# Minibinder design against a GNAT family N-acetyltransferase

The target is a GNAT family N-acetyltransferase from Enterobacterales.

Target sequence: MKKLAEINVCTERLKLTPLKLGDARKLSELSNYKEITEKVDILTTPFTEEDAKKLLSCESGRDECFFGVFLNEDSTLVAVIGAHSDGHAVIEIGYWAHPAYKRKGYVSEAVKNLTTGIHQLYPDFKIIAECRLENLPSYLLLKKCGFISTGIAGHRPGRKILIWRKQ

Starting binder sequence: QEELSMSEFVQLLRRNLNEYYRRRGGRRFEEFLEELEREDEDTPFSPEEAEEIIRSMKEYGKKASSSSSSDN

Here is the predicted structure of the unmutated complex.
Amino acid sequence: MKKLAEINVCTERLKLTPLKLGDARKLSELSNYKEITEKVDILTTPFTEEDAKKLLSCESGRDECFFGVFLNEDSTLVAVIGAHSDGHAVIEIGYWAHPAYKRKGYVSEAVKNLTTGIHQLYPDFKIIAECRLENLPSYLLLKKCGFISTGIAGHRPGRKILIWRKQ
Amino acid sequence: QEELSMSEFVQLLRRNLNEYYRRRGGRRFEEFLEELEREDEDTPFSPEEAEEIIRSMKEYGKKASSSSSSDN
Repeated sequence: MKKLAEINVCTERLKLTPLKLGDARKLSELSNYKEITEKVDILTTPFTEEDAKKLLSCESGRDECFFGVFLNEDSTLVAVIGAHSDGHAVIEIGYWAHPAYKRKGYVSEAVKNLTTGIHQLYPDFKIIAECRLENLPSYLLLKKCGFISTGIAGHRPGRKILIWRKQ
Repeated sequence: QEELSMSEFVQLLRRNLNEYYRRRGGRRFEEFLEELEREDEDTPFSPEEAEEIIRSMKEYGKKASSSSSSDN
């Protein structure tokens, strides 16, 4: 049986593995910044360790996984990439990163490799993301990773659907 | 329908962004634009894509301006 949580990605600098309950403190410490929680709908403000445990233990009935992006060097958690099946052959990804580790290419490296892994697991699925176009850093990162704007409004207000193109 | 280079796109942003983004983004926003220009990757932008981005950024700036009673 194929599952998103079975994906493991190793790059030159990074290891992507599913976050577990034992990672809840690391997750809360990474995520509990106003600039993150205000932009990521599933994160509360403030985002506590208890909130992280709830997030990581949630059973949606859908294939989904929050991948921790860890540095190979010292296992520091620098970002999270969520992947969620909609039940209709579509995988949606979303991400957020620790403010101190932005603009180092970690997230783009992680997303590029994760989308490849998702495609290998589900070759007939579409991979999408939703993004506010005025969030230039996020939009341009996704564009660099092979996502193309469809111009179609996402299910969340103010967001557009981007679709990943294999290349 | 001429596509824009990253450099052309960055110049278009500079021309069209209102004072709010420059003041609120300050060094961080300008530093971000300079980083984009330095990468010099072949990342083409369609005119429609660029226009939509600028429209979205202007609309976001208007929302921030309408809350001008904030002390930030």

All structures and binding outcomes here are computational predictions, and none has been measured.

Step 1. The binder receives L36F, E39Q and F45Q. L36, in helix 2, rests against target L140, while E39 has no steady partner. F45, in the following loop, lies against target L140 and K143. Predicted binding is much weaker, and the starting design remains the current lead. The variant has no reliable placement on the target. Losing the ring at 45 or crowding position 36 could spoil the nonpolar fit around L140, but the swaps cannot be judged separately.

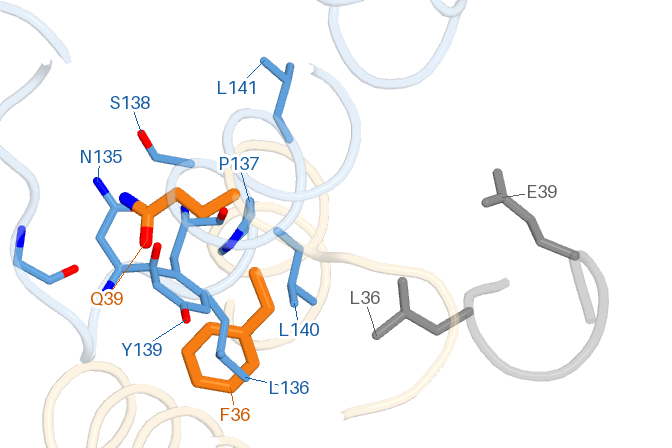
L36F and E39Q, overlaid on the earlier pose near target L136, P137 and L140, with old side chains gray, new ones orange and target residues blue. The close-ups each come from a single predicted structure, whose polar contacts are dashed; the discussion ignores those that don't recur across predictions.

Step 2. The swaps are E35D, F45E and M57Y. Binder E35 touches target R103, F45 covers target L140 and K143, and M57 in helix 3 meets target E134 and L136. The result is far inferior by the score and is dropped. No dependable pose emerges. A charged group beside L140 is a plausible cause, although the shorter acid at 35 and the bulkier ring at 57 may also matter.

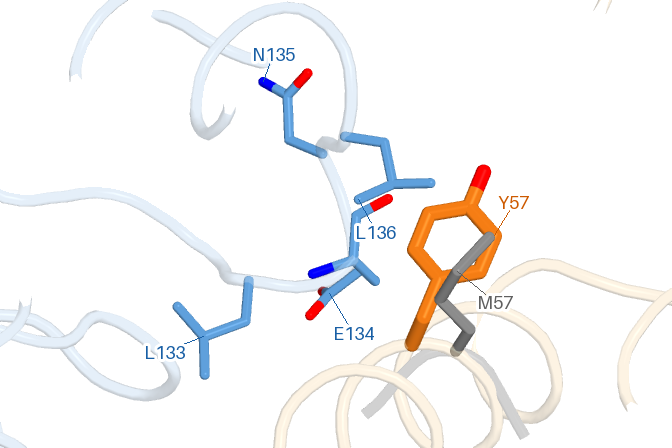
M57Y, overlaid on the earlier pose beside target L133, E134, N135 and L136.

Step 3. Y60A and K63R alter helix 3, where Y60 leans on target E134 and K63 makes no lasting contact. The pair is predicted to improve binding, and this design becomes the current lead. A60 still touches E134, and R63 forms a salt bridge with it, despite lying near the positive target R132. The new charge pair may help, as may the room freed by removing tyrosine, but neither swap is tested alone.

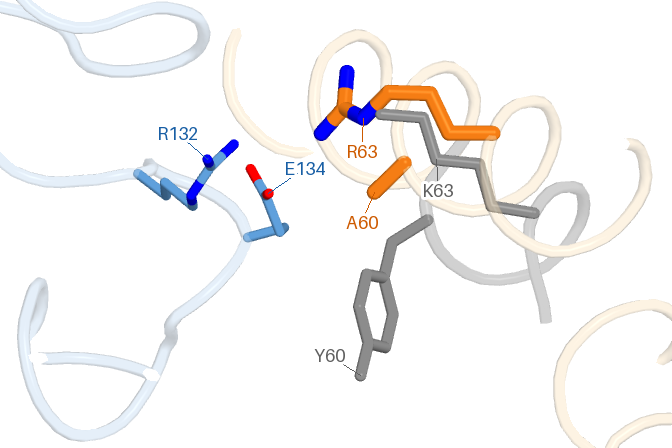
K63R and Y60A with target R132 and E134.

Step 4. E49D shortens an acidic side chain in helix 3. Binder E49 rests against target Y139, hydrogen bonds to it and forms a salt bridge with target K143. This single swap is predicted to impair binding severely and is discarded. The variant cannot be placed with confidence. Aspartate keeps the charge but is one carbon shorter, which suggests that the acid needs glutamate's reach to engage both partners.

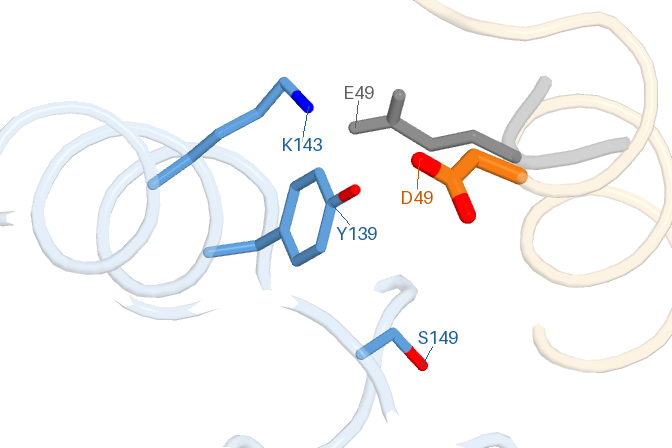
E49D with target Y139, K143 and S149.

Step 5. E52W and M57R both fall in helix 3. In the current lead, E52 touches target L133 and hydrogen bonds to target S149, while M57 lies against target E134 and L136. Predicted binding is far weaker, so neither swap is kept. The binder's position becomes uncertain. Tryptophan may be too bulky at 52, and arginine at 57, although complementary to E134, would bring a charge next to the nonpolar L136.

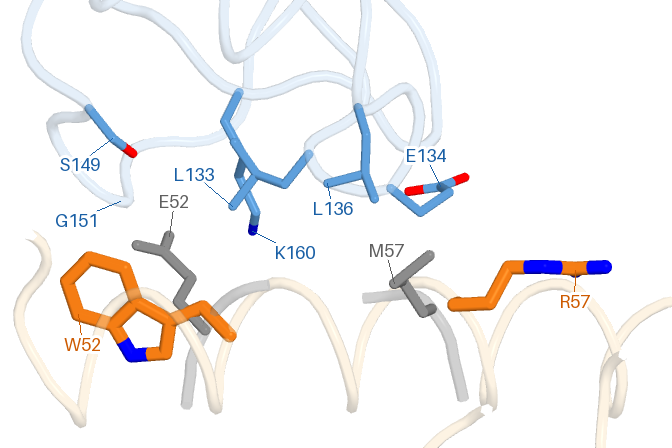
E52W and M57R with target L133, E134, L136, S149, G151 and K160.

Step 6. F9R replaces a helix 1 residue that only grazes target L136. By the score the variant is far inferior, and the current lead stands. No convincing complex is predicted. So faint a contact hardly explains the loss. One possibility is that F9 helps hold the binder's helices together, a job poorly suited to a charged side chain.

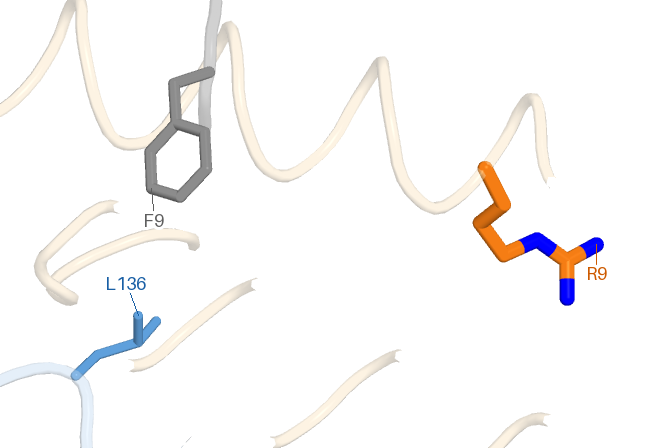
F9R, overlaid on the earlier pose near target L136.

Step 7. E49D returns with E52V and S56T. Binder E49 engages target Y139 and K143, E52 meets target L133 and S149, and S56 hydrogen bonds to target E134. The combination is predicted to impair binding greatly and is set aside. It yields no trustworthy pose. E49D does comparable damage alone, so little can be learned about the other swaps except that they do not rescue it.

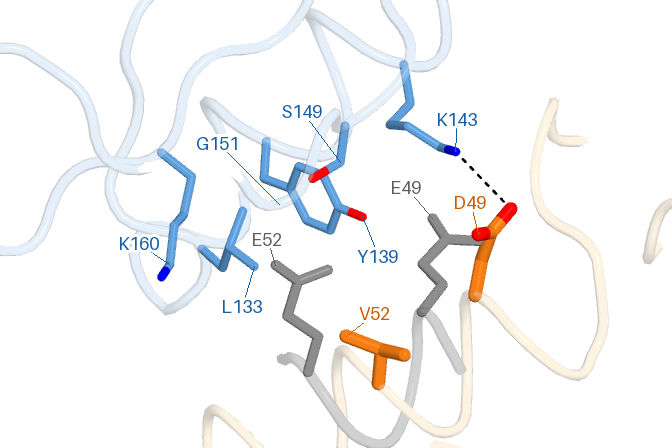
E49D and E52V with target L133, Y139, K143, S149, G151 and K160.

Step 8. E49Y puts an aromatic ring in place of the glutamate that bonds to target Y139 and K143. Predicted binding is much weaker, and E49 stays. The model again fails to settle on a pose. Tyrosine can hydrogen bond, but it is bulky and uncharged. Taken with E49D, this suggests that the site needs both the length and the charge of glutamate.

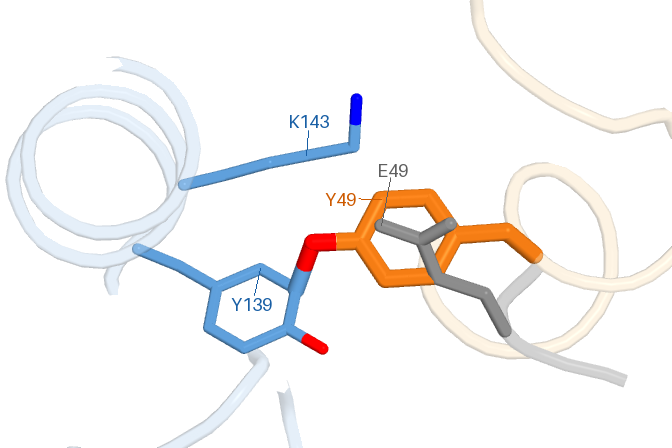
E49Y with target Y139 and K143.

Step 9. D40F changes a loop residue just after helix 2 that has no steady contact with the target. The variant is superior by the score and takes over as the current lead. F40 lies against target L140, L141 and K144, and binder L36 gains contact with target L136 and P137. The ring probably covers a nonpolar patch that aspartate cannot use, formed by the leucines and the hydrocarbon stem of the lysine.

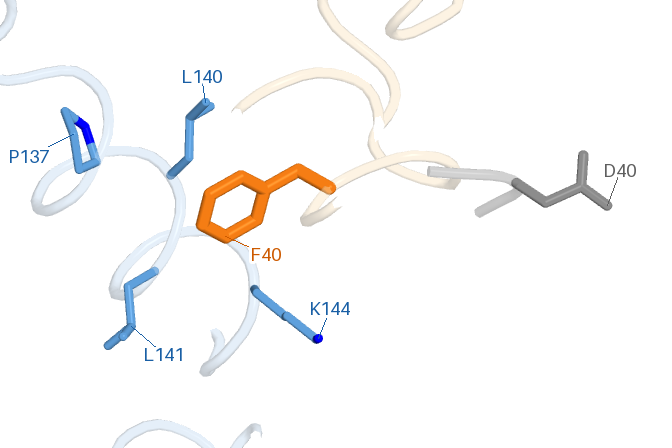
D40F, with the old binder overlaid on the new pose, beside target P137, L140, L141 and K144.

Step 10. The swaps are Q11E, Y20L and P44T. Q11 and Y20, in helix 1, have no regular target partners, while P44 in the loop makes a backbone hydrogen bond to target K143. Predicted binding is stronger, and all three pass into the current lead. E11 and L20 stay off the interface, T44 keeps the backbone bond, and binder I53 picks up contact with target L136. These contacts do little to explain the gain, which may come from a change in the binder's own shape.

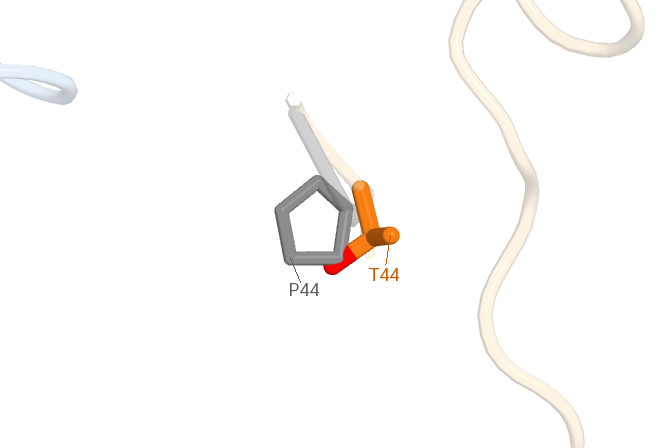
P44T, with no target residue close enough to be drawn.

Step 11. T43E alters a loop residue that rests against target K143. Predicted binding is essentially unchanged, so the current lead keeps T43. E43 touches both K143 and target K144 but forms no salt bridge. An acid near these lysines may gain little if it remains surrounded by water.

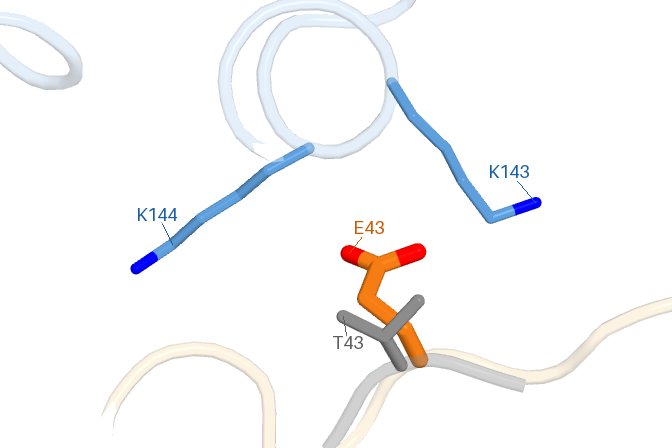
T43E with target K143 and K144.

Step 12. E39R, E49T and A60G are made together. Binder E39 now touches target R103, E49 bonds to target Y139 and K143, and A60 meets target E134. The set is far inferior by the score and is not retained. R39 places its positive charge near R103, T49 touches Y139 without either polar bond, and G60 loses its contact. The pose shifts, bringing binder M6, F9 and I53 against target L140, L136 and L133, respectively. Losing E49 fits the earlier results, though charge repulsion and a helix loosened by glycine could contribute.

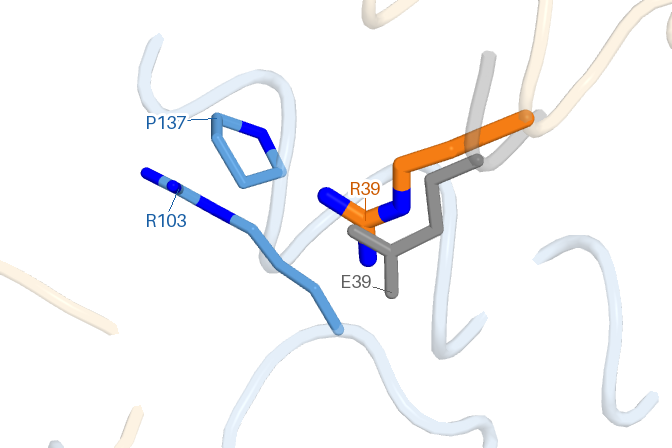
E39R with target R103 and P137.

Step 13. The binder takes F40R, M57F and A60G. F40 covers target L140, L141 and K144, M57 meets target E134 and L136, and A60 touches E134. These swaps are predicted to impair binding and are left behind. R40 finds no steady partner, F57 keeps methionine's contacts, and G60 only brushes E134. In a shifted pose, helix 3 gains contacts with target L133, Y139 and S149, while helix 2 loses some with target P137 and R103. Uncovering the leucine patch is a likely cause, though it is not isolated here.

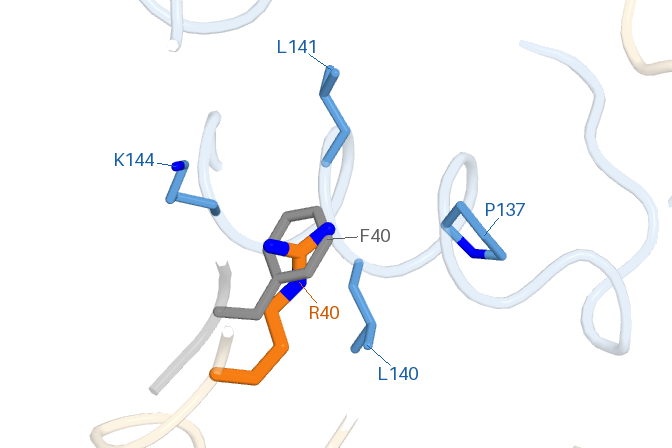
F40R with target P137, L140, L141 and K144.

Step 14. F32L and F40L replace two rings with leucine. Binder F32, in helix 2, sits against target P137, and F40 spans target L140, L141 and K144. Predicted binding is much weaker, and both phenylalanines stay. L32 still touches P137, but L40 no longer reaches L141. Binder L36 also loses P137, while E49 gains contact with target Y139. Nonpolar character alone appears insufficient, and the smaller side chains probably cover this surface less completely.

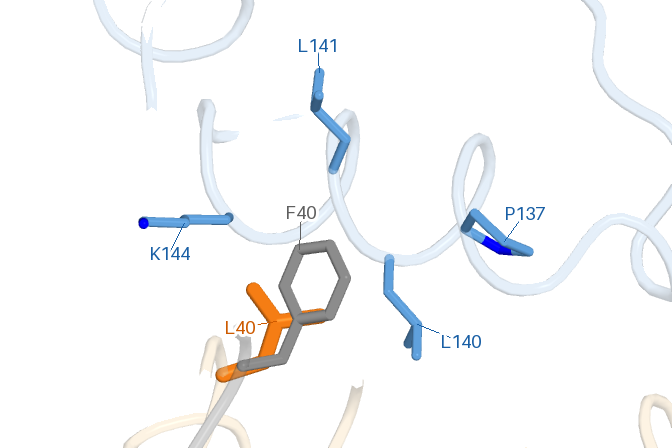
F40L with target P137, L140, L141 and K144.

Step 15. E35G is paired with F45H. In the current lead, E35 forms a salt bridge with target R103, and F45 lies against target L140 and K143. The variant is far inferior by the score, so it goes no further. G35 and H45 keep only faint contact with those partners. Glycine removes the charge pair and may weaken helix 2, while histidine offers a smaller, more polar ring. Either could account for the loss.

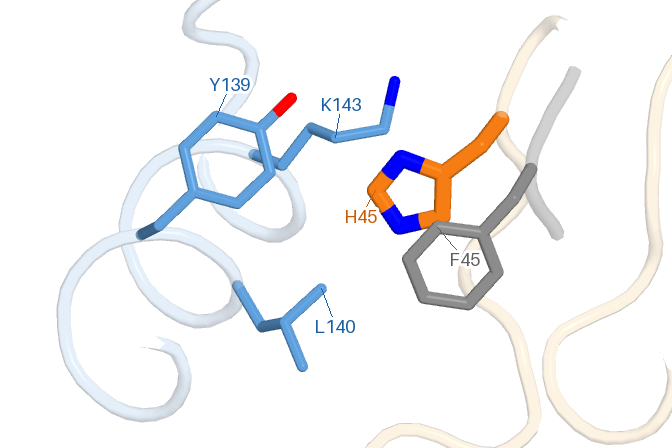
F45H with target Y139, L140 and K143.

Step 16. E30A, F32M and E35R all lie in helix 2. E30 has no steady target contact, F32 touches target P137, and E35 pairs with target R103. The variant is about level by the score, and the current lead is unchanged. M32 keeps the P137 contact, and R35 lies against R103 despite their like charges. Binder E39 loses contact with R103, as does I53 with target L136. The salt bridge at 35 therefore seems dispensable, unless the accompanying swaps offset its loss.

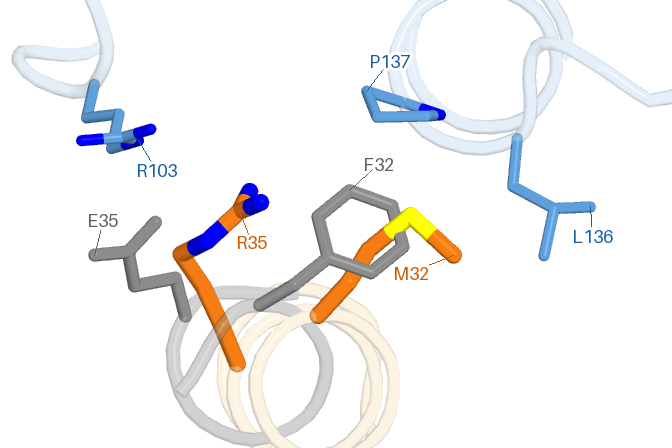
F32M and E35R with target R103, L136 and P137.

The best design overall comes from step 10 and carries Q11E, Y20L, D40F, P44T, Y60A and K63R. Its predicted binding is much stronger than that of the starting design, and its interface is modelled with confidence.

Final binder sequence: QEELSMSEFVELLRRNLNELYRRRGGRRFEEFLEELEREFEDTTFSPEEAEEIIRSMKEAGKRASSSSSSDN

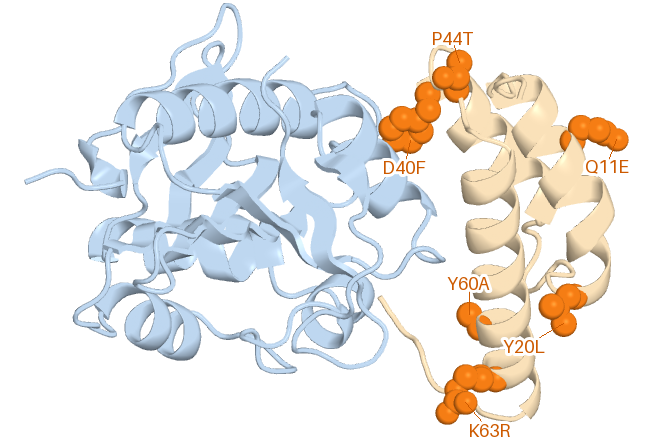
The final complex, with the target pale blue, the binder pale orange and side chains that differ from the start shown as orange spheres.

The predictions favor a binder that covers the nonpolar surface of the target helix running from L136 to K144. Phenylalanine at binder position 40, against target L140, L141 and K144, is the one swap shown to help on its own. Binder F32, L36, F45, I53 and M57 complete this cover. Every variant that replaces F45 or M57 fares worse, though always with other swaps present, while methionine appears tolerable at 32.

The clearest polar preference is glutamate at binder position 49, reaching target Y139 and K143. The backbone at 44 also bonds to K143, with either proline or threonine. Near target E134, the favored design has a hydrogen-bonding serine at 56 and alanine at 60. Arginine at 63 arrives with that alanine, but its salt bridge is not a steady feature of the final interface. Positions 35 and 43 seem more forgiving.

The predictions argue against shortening or neutralizing E49 and against arginine in place of F9, despite its marginal contact. Less directly, they disfavor smaller or more polar side chains at 40 and 45, and glycine at 35 or 60.